Interviewer: What is the target, and which site are we considering?

Designer: It is a cyclase from Actinomycetes. The site spans a helical stretch, the loop and short helix that follow, and a little of a nearby strand.

Interviewer: The target sequence is: MIIARMAPADEHEVAAIFGSYDQTSMPHEIGVRSRSLFRFHELYVHLIEFDRPGPEAMKIAQSLPDFRRISEELRPYITAYDPNWQSPRDAMAQRFYHWTAAPEGVARPQAGGRR

The starting nanobody is: QVQLVESGGGLVQPGGSLRLSCAASGFDPSESVDSAMGWFRQAPGQGLEAVAAIYFFFPFTYYADSVKGRFTISRDNSKNTLYLQMNSLRAEDTAVYYCAATRDGEVWTPESYDYWGQGTLVTVSS

Here is the predicted structure of the unmutated complex.
């Protein structure tokens, strides 16, 4: 999950940039399972899920010409949230709690219930 | 063999503008997602100061507080060239400006940059 700054007026331009690349084969080549963009005032949140570990997905992405172009096109709209950030890693939110519910209504087979 | 060659320095009046260029050859940013390029400067009798930096694979740009709103870093991928547009120049901006590149650096840490140009002199004077 990436945290950054974006003016509210720019959300449609940013969505259009991602939309144009998400219509190509590139998300599939990288292994992007889903992408969601959220805005709260000037706070930009990018939630991206991969079908593989993130470092492996990024290694594929950095070899693709269109991936570099996305960064160039986003550059007028997306800025660091904290001016003291010195690395892209500083924009990544850290997960400090995780819980998953079991699927509702899933019954476990009972011993002796089948013959 | 990476080479960085700066150009565009010179003498300019206060309030004027200059655009610095850095032609890069042999630097392949695709070897690391953390690849970045930046501008540093050194005024006479002063230490090295980070001015601006740009990453290849993230939309983030970074500026020293002393240059925010006046300087713009940019890159032309087709020419493999880094730029620094300097507007509203002040006498305090007088320095030798260096282009630098890194694959894994923190952008404000000069020791993290593996490749350096020879520098171009900018003099802001009446």
């Amino acid at each position: 999950m990436i945290i950054a700054r974006m003016a509210p007026a720019d959300e449609h331009e940013v969505a259009a940039i991602f939309g144009s690349y998400d219509q190509t084969s590139m998300p599939h080549e990288i292994g992007v399972r889903s992408r969601s963009l959220f805005r709260f005032h000037e706070l930009y949140v990018h939630l991206i899920e991969f079908d593989r570990p993130g470092p492996e997905a990024m290694k594929i992405a950095q070899s693709l010409p269109d991936f570099r172009r996305i960064s160039e096109e986003l550059r007028p709209y997306i800025t660091a949230y904290d001016p003291n950030w010195q690395s892209p890693r500083d924009a990544m939110a850290q997960r400090f709690y995780h819980w998953t519910a079991a699927p509702e209504g899933v019954a476990r087979p009972q011993a002796g219930g089948r013959r | 063999q990476v080479q960085l060659v700066e150009s565009g320095g010179g003498l300019v009046q206060p309030g004027g503008s200059l655009r610095l260029s850095c032609a890069a050859s042999g630097f392949d940013p695709s070897e690391s997602v953390d690849s970045a390029m930046g501008w540093f400067r050194q005024a006479p009798g002063q230490g090295l100061e980070a001015v601006a930096a740009i990453y290849f694979f993230f939309p983030f740009t970074y500026y020293a507080d002393s240059v925010k709103g006046r300087f713009t870093i940019s890159r032309d991928n087709s020419k493999n060239t880094l730029y620094l547009q300097m507007n509203s120049l002040r006498a305090e901006d007088t320095a030798v400006y260096y282009c630098a590149a890194t694959r894994d650096g923190e952008v404000w840490t000069p020791e993290s940059y593996d490749y350096w140009g020879q520098g171009t002199l900018v003099t802001v004077s009446s």

How should I read the comparisons?

Designer: Every structure and binding outcome here is a computer prediction, with nothing measured. Each mutant is built on, and compared with, the best design so far, called the reference. Replacements are always in the binder, which is numbered sequentially rather than by an antibody scheme.

Interviewer: Where does P59N, in CDR2, stand relative to the starting design?

Designer: Behind it in predicted binding. Neither settles into a reliable pose, so contacts cannot explain the drop.

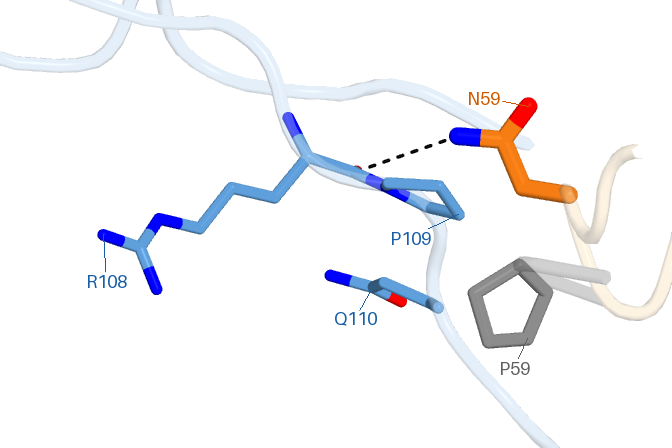
P59N with the old binder laid onto the new pose, showing the old side chain in gray, the new in orange, and target R108, P109 and Q110 in blue. Each close-up shows one of several predicted models, with close polar atoms joined by dashes; a bond that most other predictions lack is treated as absent in the text.

Interviewer: Is P59A a poorer binder than the reference?

Designer: Yes, it is predicted to be poorer, and its placement is uncertain too. Since both replacements lose, proline's restraint on the backbone may help shape CDR2.

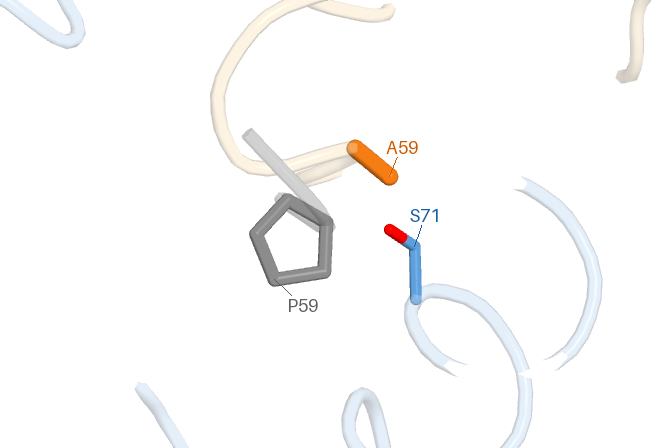
P59A near target S71, with the old binder laid onto the new pose.

Interviewer: How does E106D, in CDR3, fare?

Designer: About equally in the prediction, so the reference stays. The side chain shortens but keeps its charge, and the pose remains unresolved.

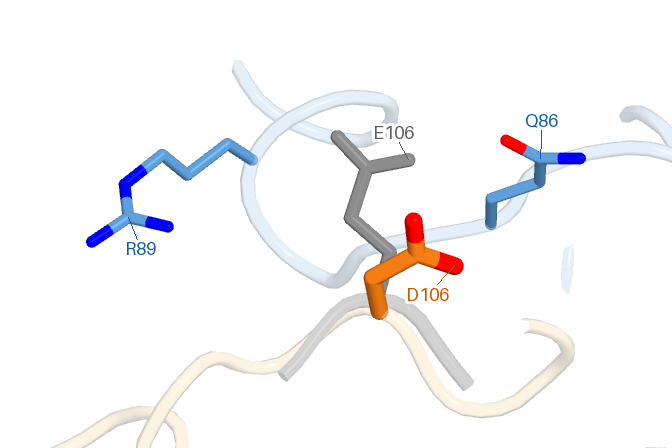
E106D with target Q86 and R89.

Interviewer: Suppose CDR2 carries F58L. Would binding be poorer?

Designer: Yes, it is expected to be. Leucine is hydrophobic but lacks the flat ring, which may matter, though there are no dependable contacts to show it.

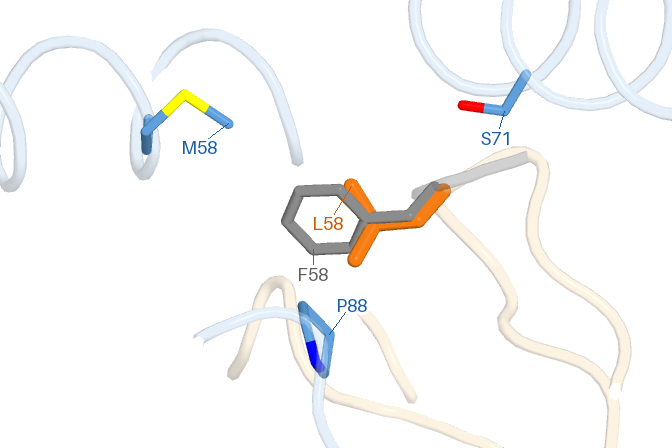
F58L with target M58, S71 and P88.

Interviewer: Where does the neighbouring F57I stand?

Designer: Behind the reference, as modelled. A branched aliphatic side chain replaces the ring, but without a trustworthy pose the cause stays open.

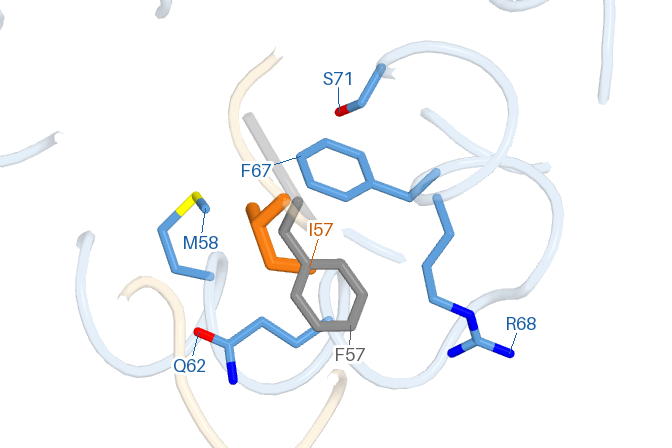
F57I with target M58, Q62, F67, R68 and S71.

Interviewer: Is Y55R, also in CDR2, a poorer binder?

Designer: Yes, by prediction. A flexible, charged side chain may suit this position badly, although the binder still has no clear placement.

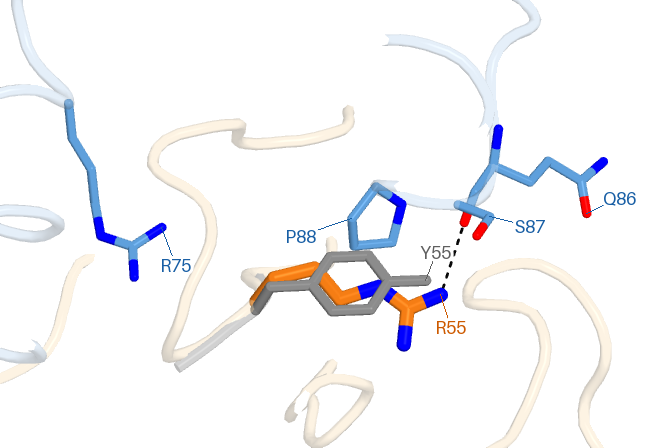
Y55R with target R75, Q86, S87 and P88.

Interviewer: How does T61W/E106L fare?

Designer: It is predicted to fare worse. It adds bulk to CDR2 and removes a charge from CDR3. With two changes and no settled pose, neither can be singled out.

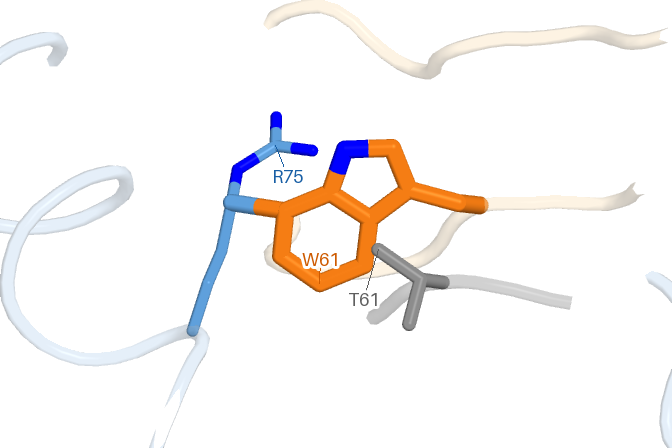
T61W with target R75.

Interviewer: Suppose CDR2 carries F56Y/F57H. Would that make a poorer binder?

Designer: No, a better one in the prediction, and it becomes the reference. A defined pose now emerges. Binder Y56 rests against target R68, while binder H57 nestles among target Q62, F67 and R68 and hydrogen-bonds through its backbone to target S71. More polar rings plausibly suit this largely polar helix face, but this mutant cannot separate their contributions.

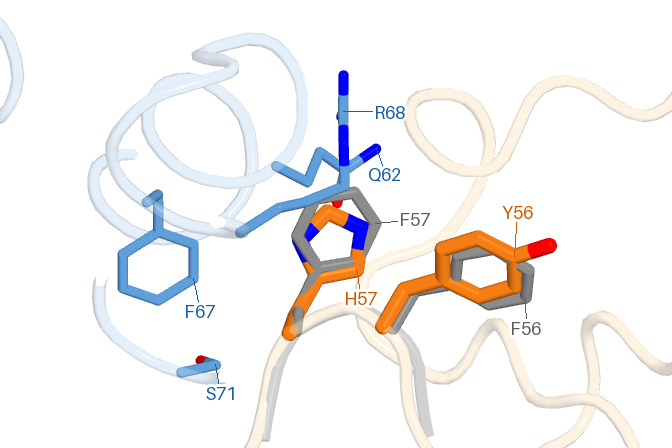
F56Y/F57H with target Q62, F67, R68 and S71.

Interviewer: Where does P29W, in CDR1, stand against that reference?

Designer: Far behind in computed binding. Binder P29 lies against target R68, and with tryptophan the whole pose becomes uncertain. The large ring may not fit, or the loop may need proline's rigidity.

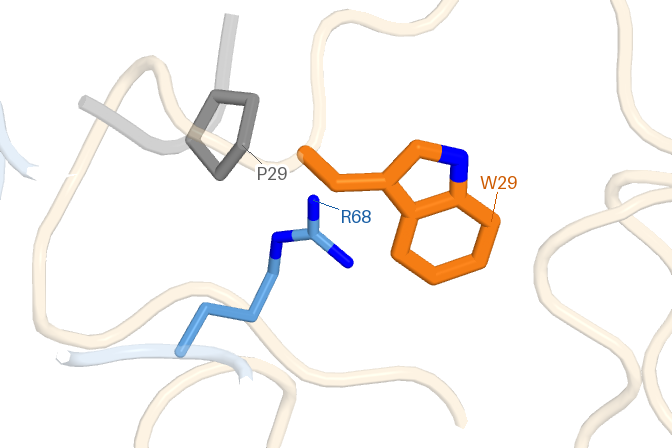
P29W with target R68.

Interviewer: Is W108R, in CDR3, a poorer binder?

Designer: No, it is predicted to be better and is carried forward. Tryptophan only leans on target Q86. Arginine keeps that contact, reaches target N84, and hydrogen-bonds to the backbone of target P83 and W85. A long hydrogen-bond donor seems well matched to this loop's carbonyls. Binder Y55, F60 and V107 also gain contact with target W85, while some packing against target A80, Q86 and S87 is lost.

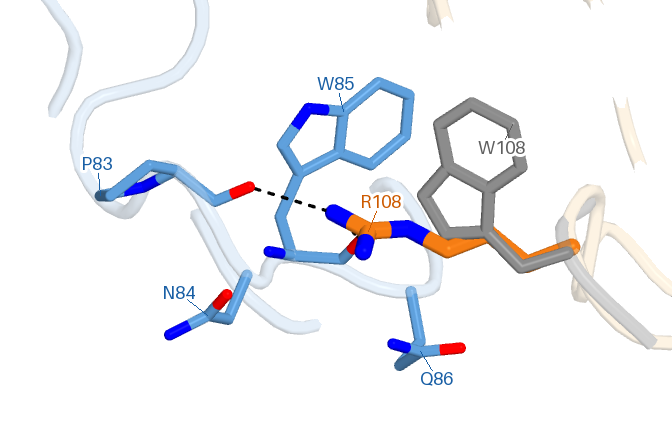
W108R with target P83, N84, W85 and Q86.

Interviewer: How does F60Y, in CDR2, fare?

Designer: About equally in modelled binding, so F60 stays. Both rings contact target T79, A80, W85, P88 and A91. Tyrosine gains a hydrogen bond from its backbone to target R75 but loses target A4, and binder R108 stops packing against target Q86. These shifts may cancel out.

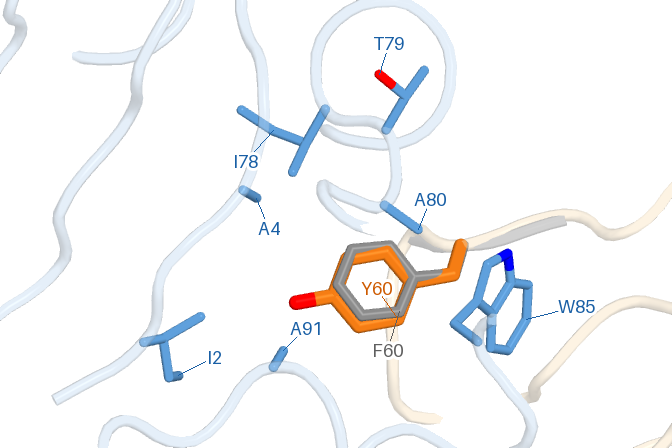
F60Y with target I2, A4, I78, T79, A80, W85 and A91.

Interviewer: Suppose Y56R is present. Would binding be poorer?

Designer: Yes, far poorer by prediction. A ring lying against target R68 gives way to a positive charge beside it, so repulsion is a likely cause. Binder P29 also loses that arginine, and binder E31 and H57 lose hydrogen bonds with target Q62. New contacts with target S71 and I78 apparently cannot compensate.

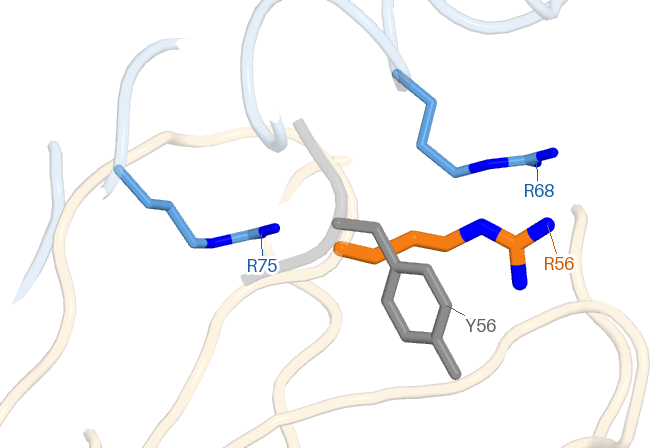
Y56R with target R68 and R75.

Interviewer: Where does H57W stand?

Designer: Behind the reference in the prediction. Tryptophan still touches target Q62, F67 and R68 and keeps the bond to target S71, but histidine's hydrogen bond to the Q62 backbone disappears. CDR1 shifts its contacts too, with binder P29 leaving target R68. Together with the earlier replacements here, this suggests that a compact polar ring fits better than hydrophobic bulk.

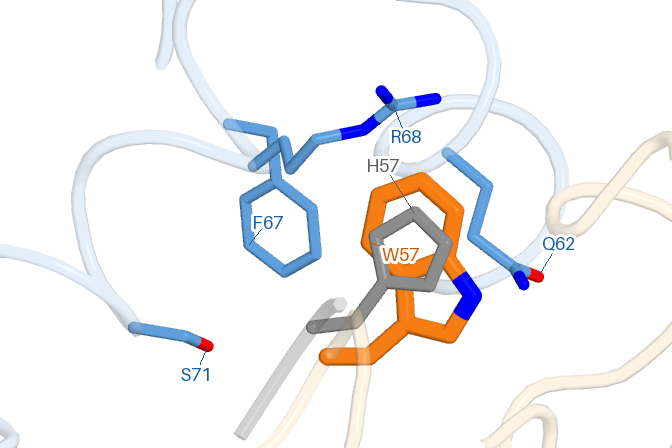
H57W with target Q62, F67, R68 and S71.

Interviewer: Is the reversion Y56F a poorer binder?

Designer: No, it is computed to be equivalent, and Y56 stays. Either ring lies against target R68, although CDR3 loses some contact with target Q86. The hydroxyl looks dispensable, which points to histidine as the likelier source of the F56Y/F57H gain.

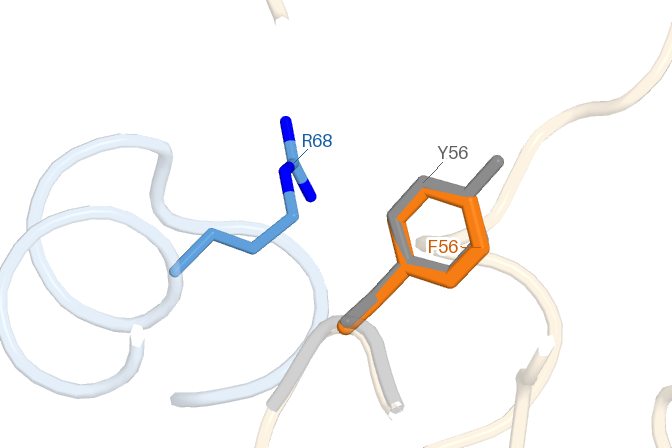
Y56F with target R68.

Interviewer: How does Y55L fare?

Designer: Better in predicted binding, making it the new reference. Like tyrosine, leucine contacts target W85 and P88, and its backbone hydrogen-bonds to target R75. The differences lie nearby. The backbone of binder T61 bonds to target W85, binder V107 regains target Q86, and binder R108 moves a hydrogen bond from target P83 to N84. Some packing against target M58 and P88 is lost. A smaller hydrophobic residue may let its neighbours settle against the loop, without the charge that Y55R brings.

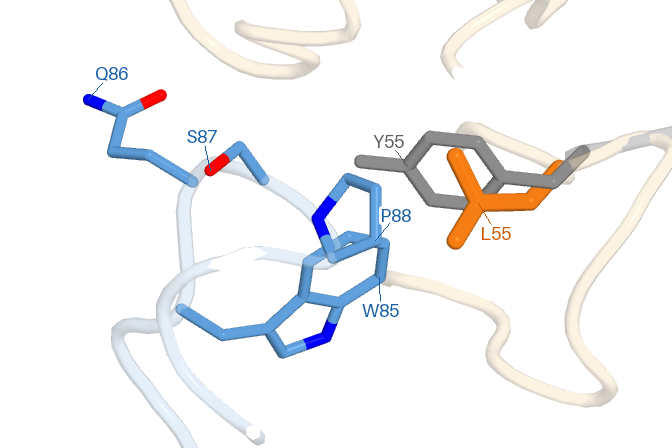
Y55L with target W85, Q86, S87 and P88.

Interviewer: Suppose D34L/G105Q is present. Would the binder be poorer?

Designer: Yes, it is predicted to be far poorer. In CDR1, D34 forms a salt bridge with target R89, whereas leucine finds no lasting partner. In CDR3, G105 only grazes target Q86, S87 and P88, whereas glutamine sits against P88. CDR1 also loses contacts with target Q62 and R68, and the binder's framework R75 comes close to the similarly charged target R68. The lost bridge, the added bulk or both could be responsible.

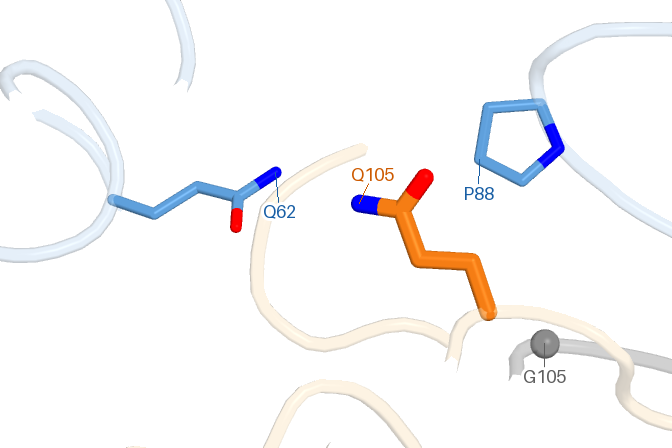
G105Q with target Q62 and P88.

Interviewer: Where does E106D stand in this background?

Designer: Level with the reference, as modelled, so E106 stays. Glutamate forms a salt bridge with target R89, while the shorter aspartate only brushes target Q86 and S87. Binder R108 also loses its backbone hydrogen bond to Q86. That bridge therefore seems dispensable, perhaps because binder D34 also pairs with R89.

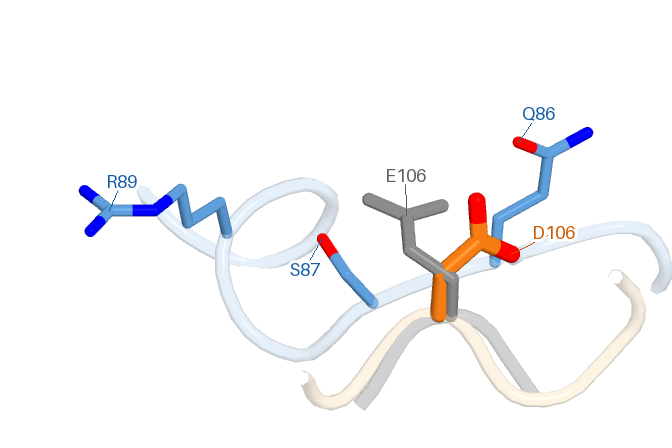
E106D with target Q86, S87 and R89.

Interviewer: Which design is best overall?

Designer: The one carrying Y55L/F56Y/F57H/W108R. It has a confidently modelled interface and is predicted to bind far better than the start. Its sequence is: QVQLVESGGGLVQPGGSLRLSCAASGFDPSESVDSAMGWFRQAPGQGLEAVAAILYHFPFTYYADSVKGRFTISRDNSKNTLYLQMNSLRAEDTAVYYCAATRDGEVRTPESYDYWGQGTLVTVSS

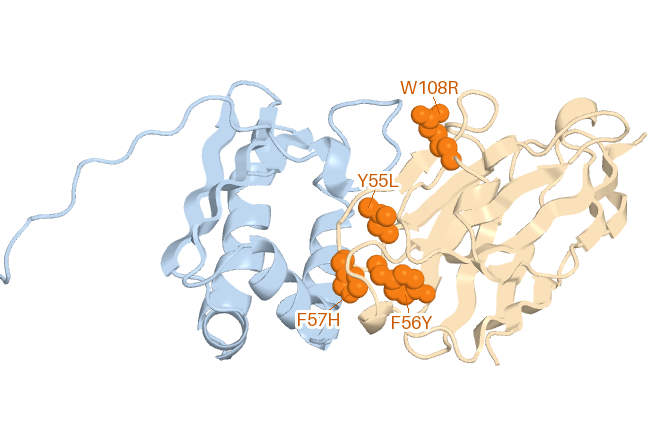
The whole final complex, with the target pale blue, the binder pale orange and the side chains of Y55L/F56Y/F57H/W108R as orange spheres.

Interviewer: So what does this target want from a binder?

Designer: The predictions favor an interface centred on CDR2, whose backbone hydrogen-bonds to target S71 and R75. On the helical side, they favor tyrosine or phenylalanine at binder position 56 against target R68, and histidine at 57 to reach the backbone of target Q62. Around the target's W85 loop, they favor leucine at binder position 55, either phenylalanine or tyrosine at 60, and arginine at 108 to donate hydrogen bonds to the loop backbone.

They also favor keeping binder P29, F58 and P59 and, less certainly, D34 and G105, which change only as a pair. Either acidic residue serves at 106. The replacements to avoid are arginine at 55 or 56, tryptophan at 29, and isoleucine or tryptophan at 57.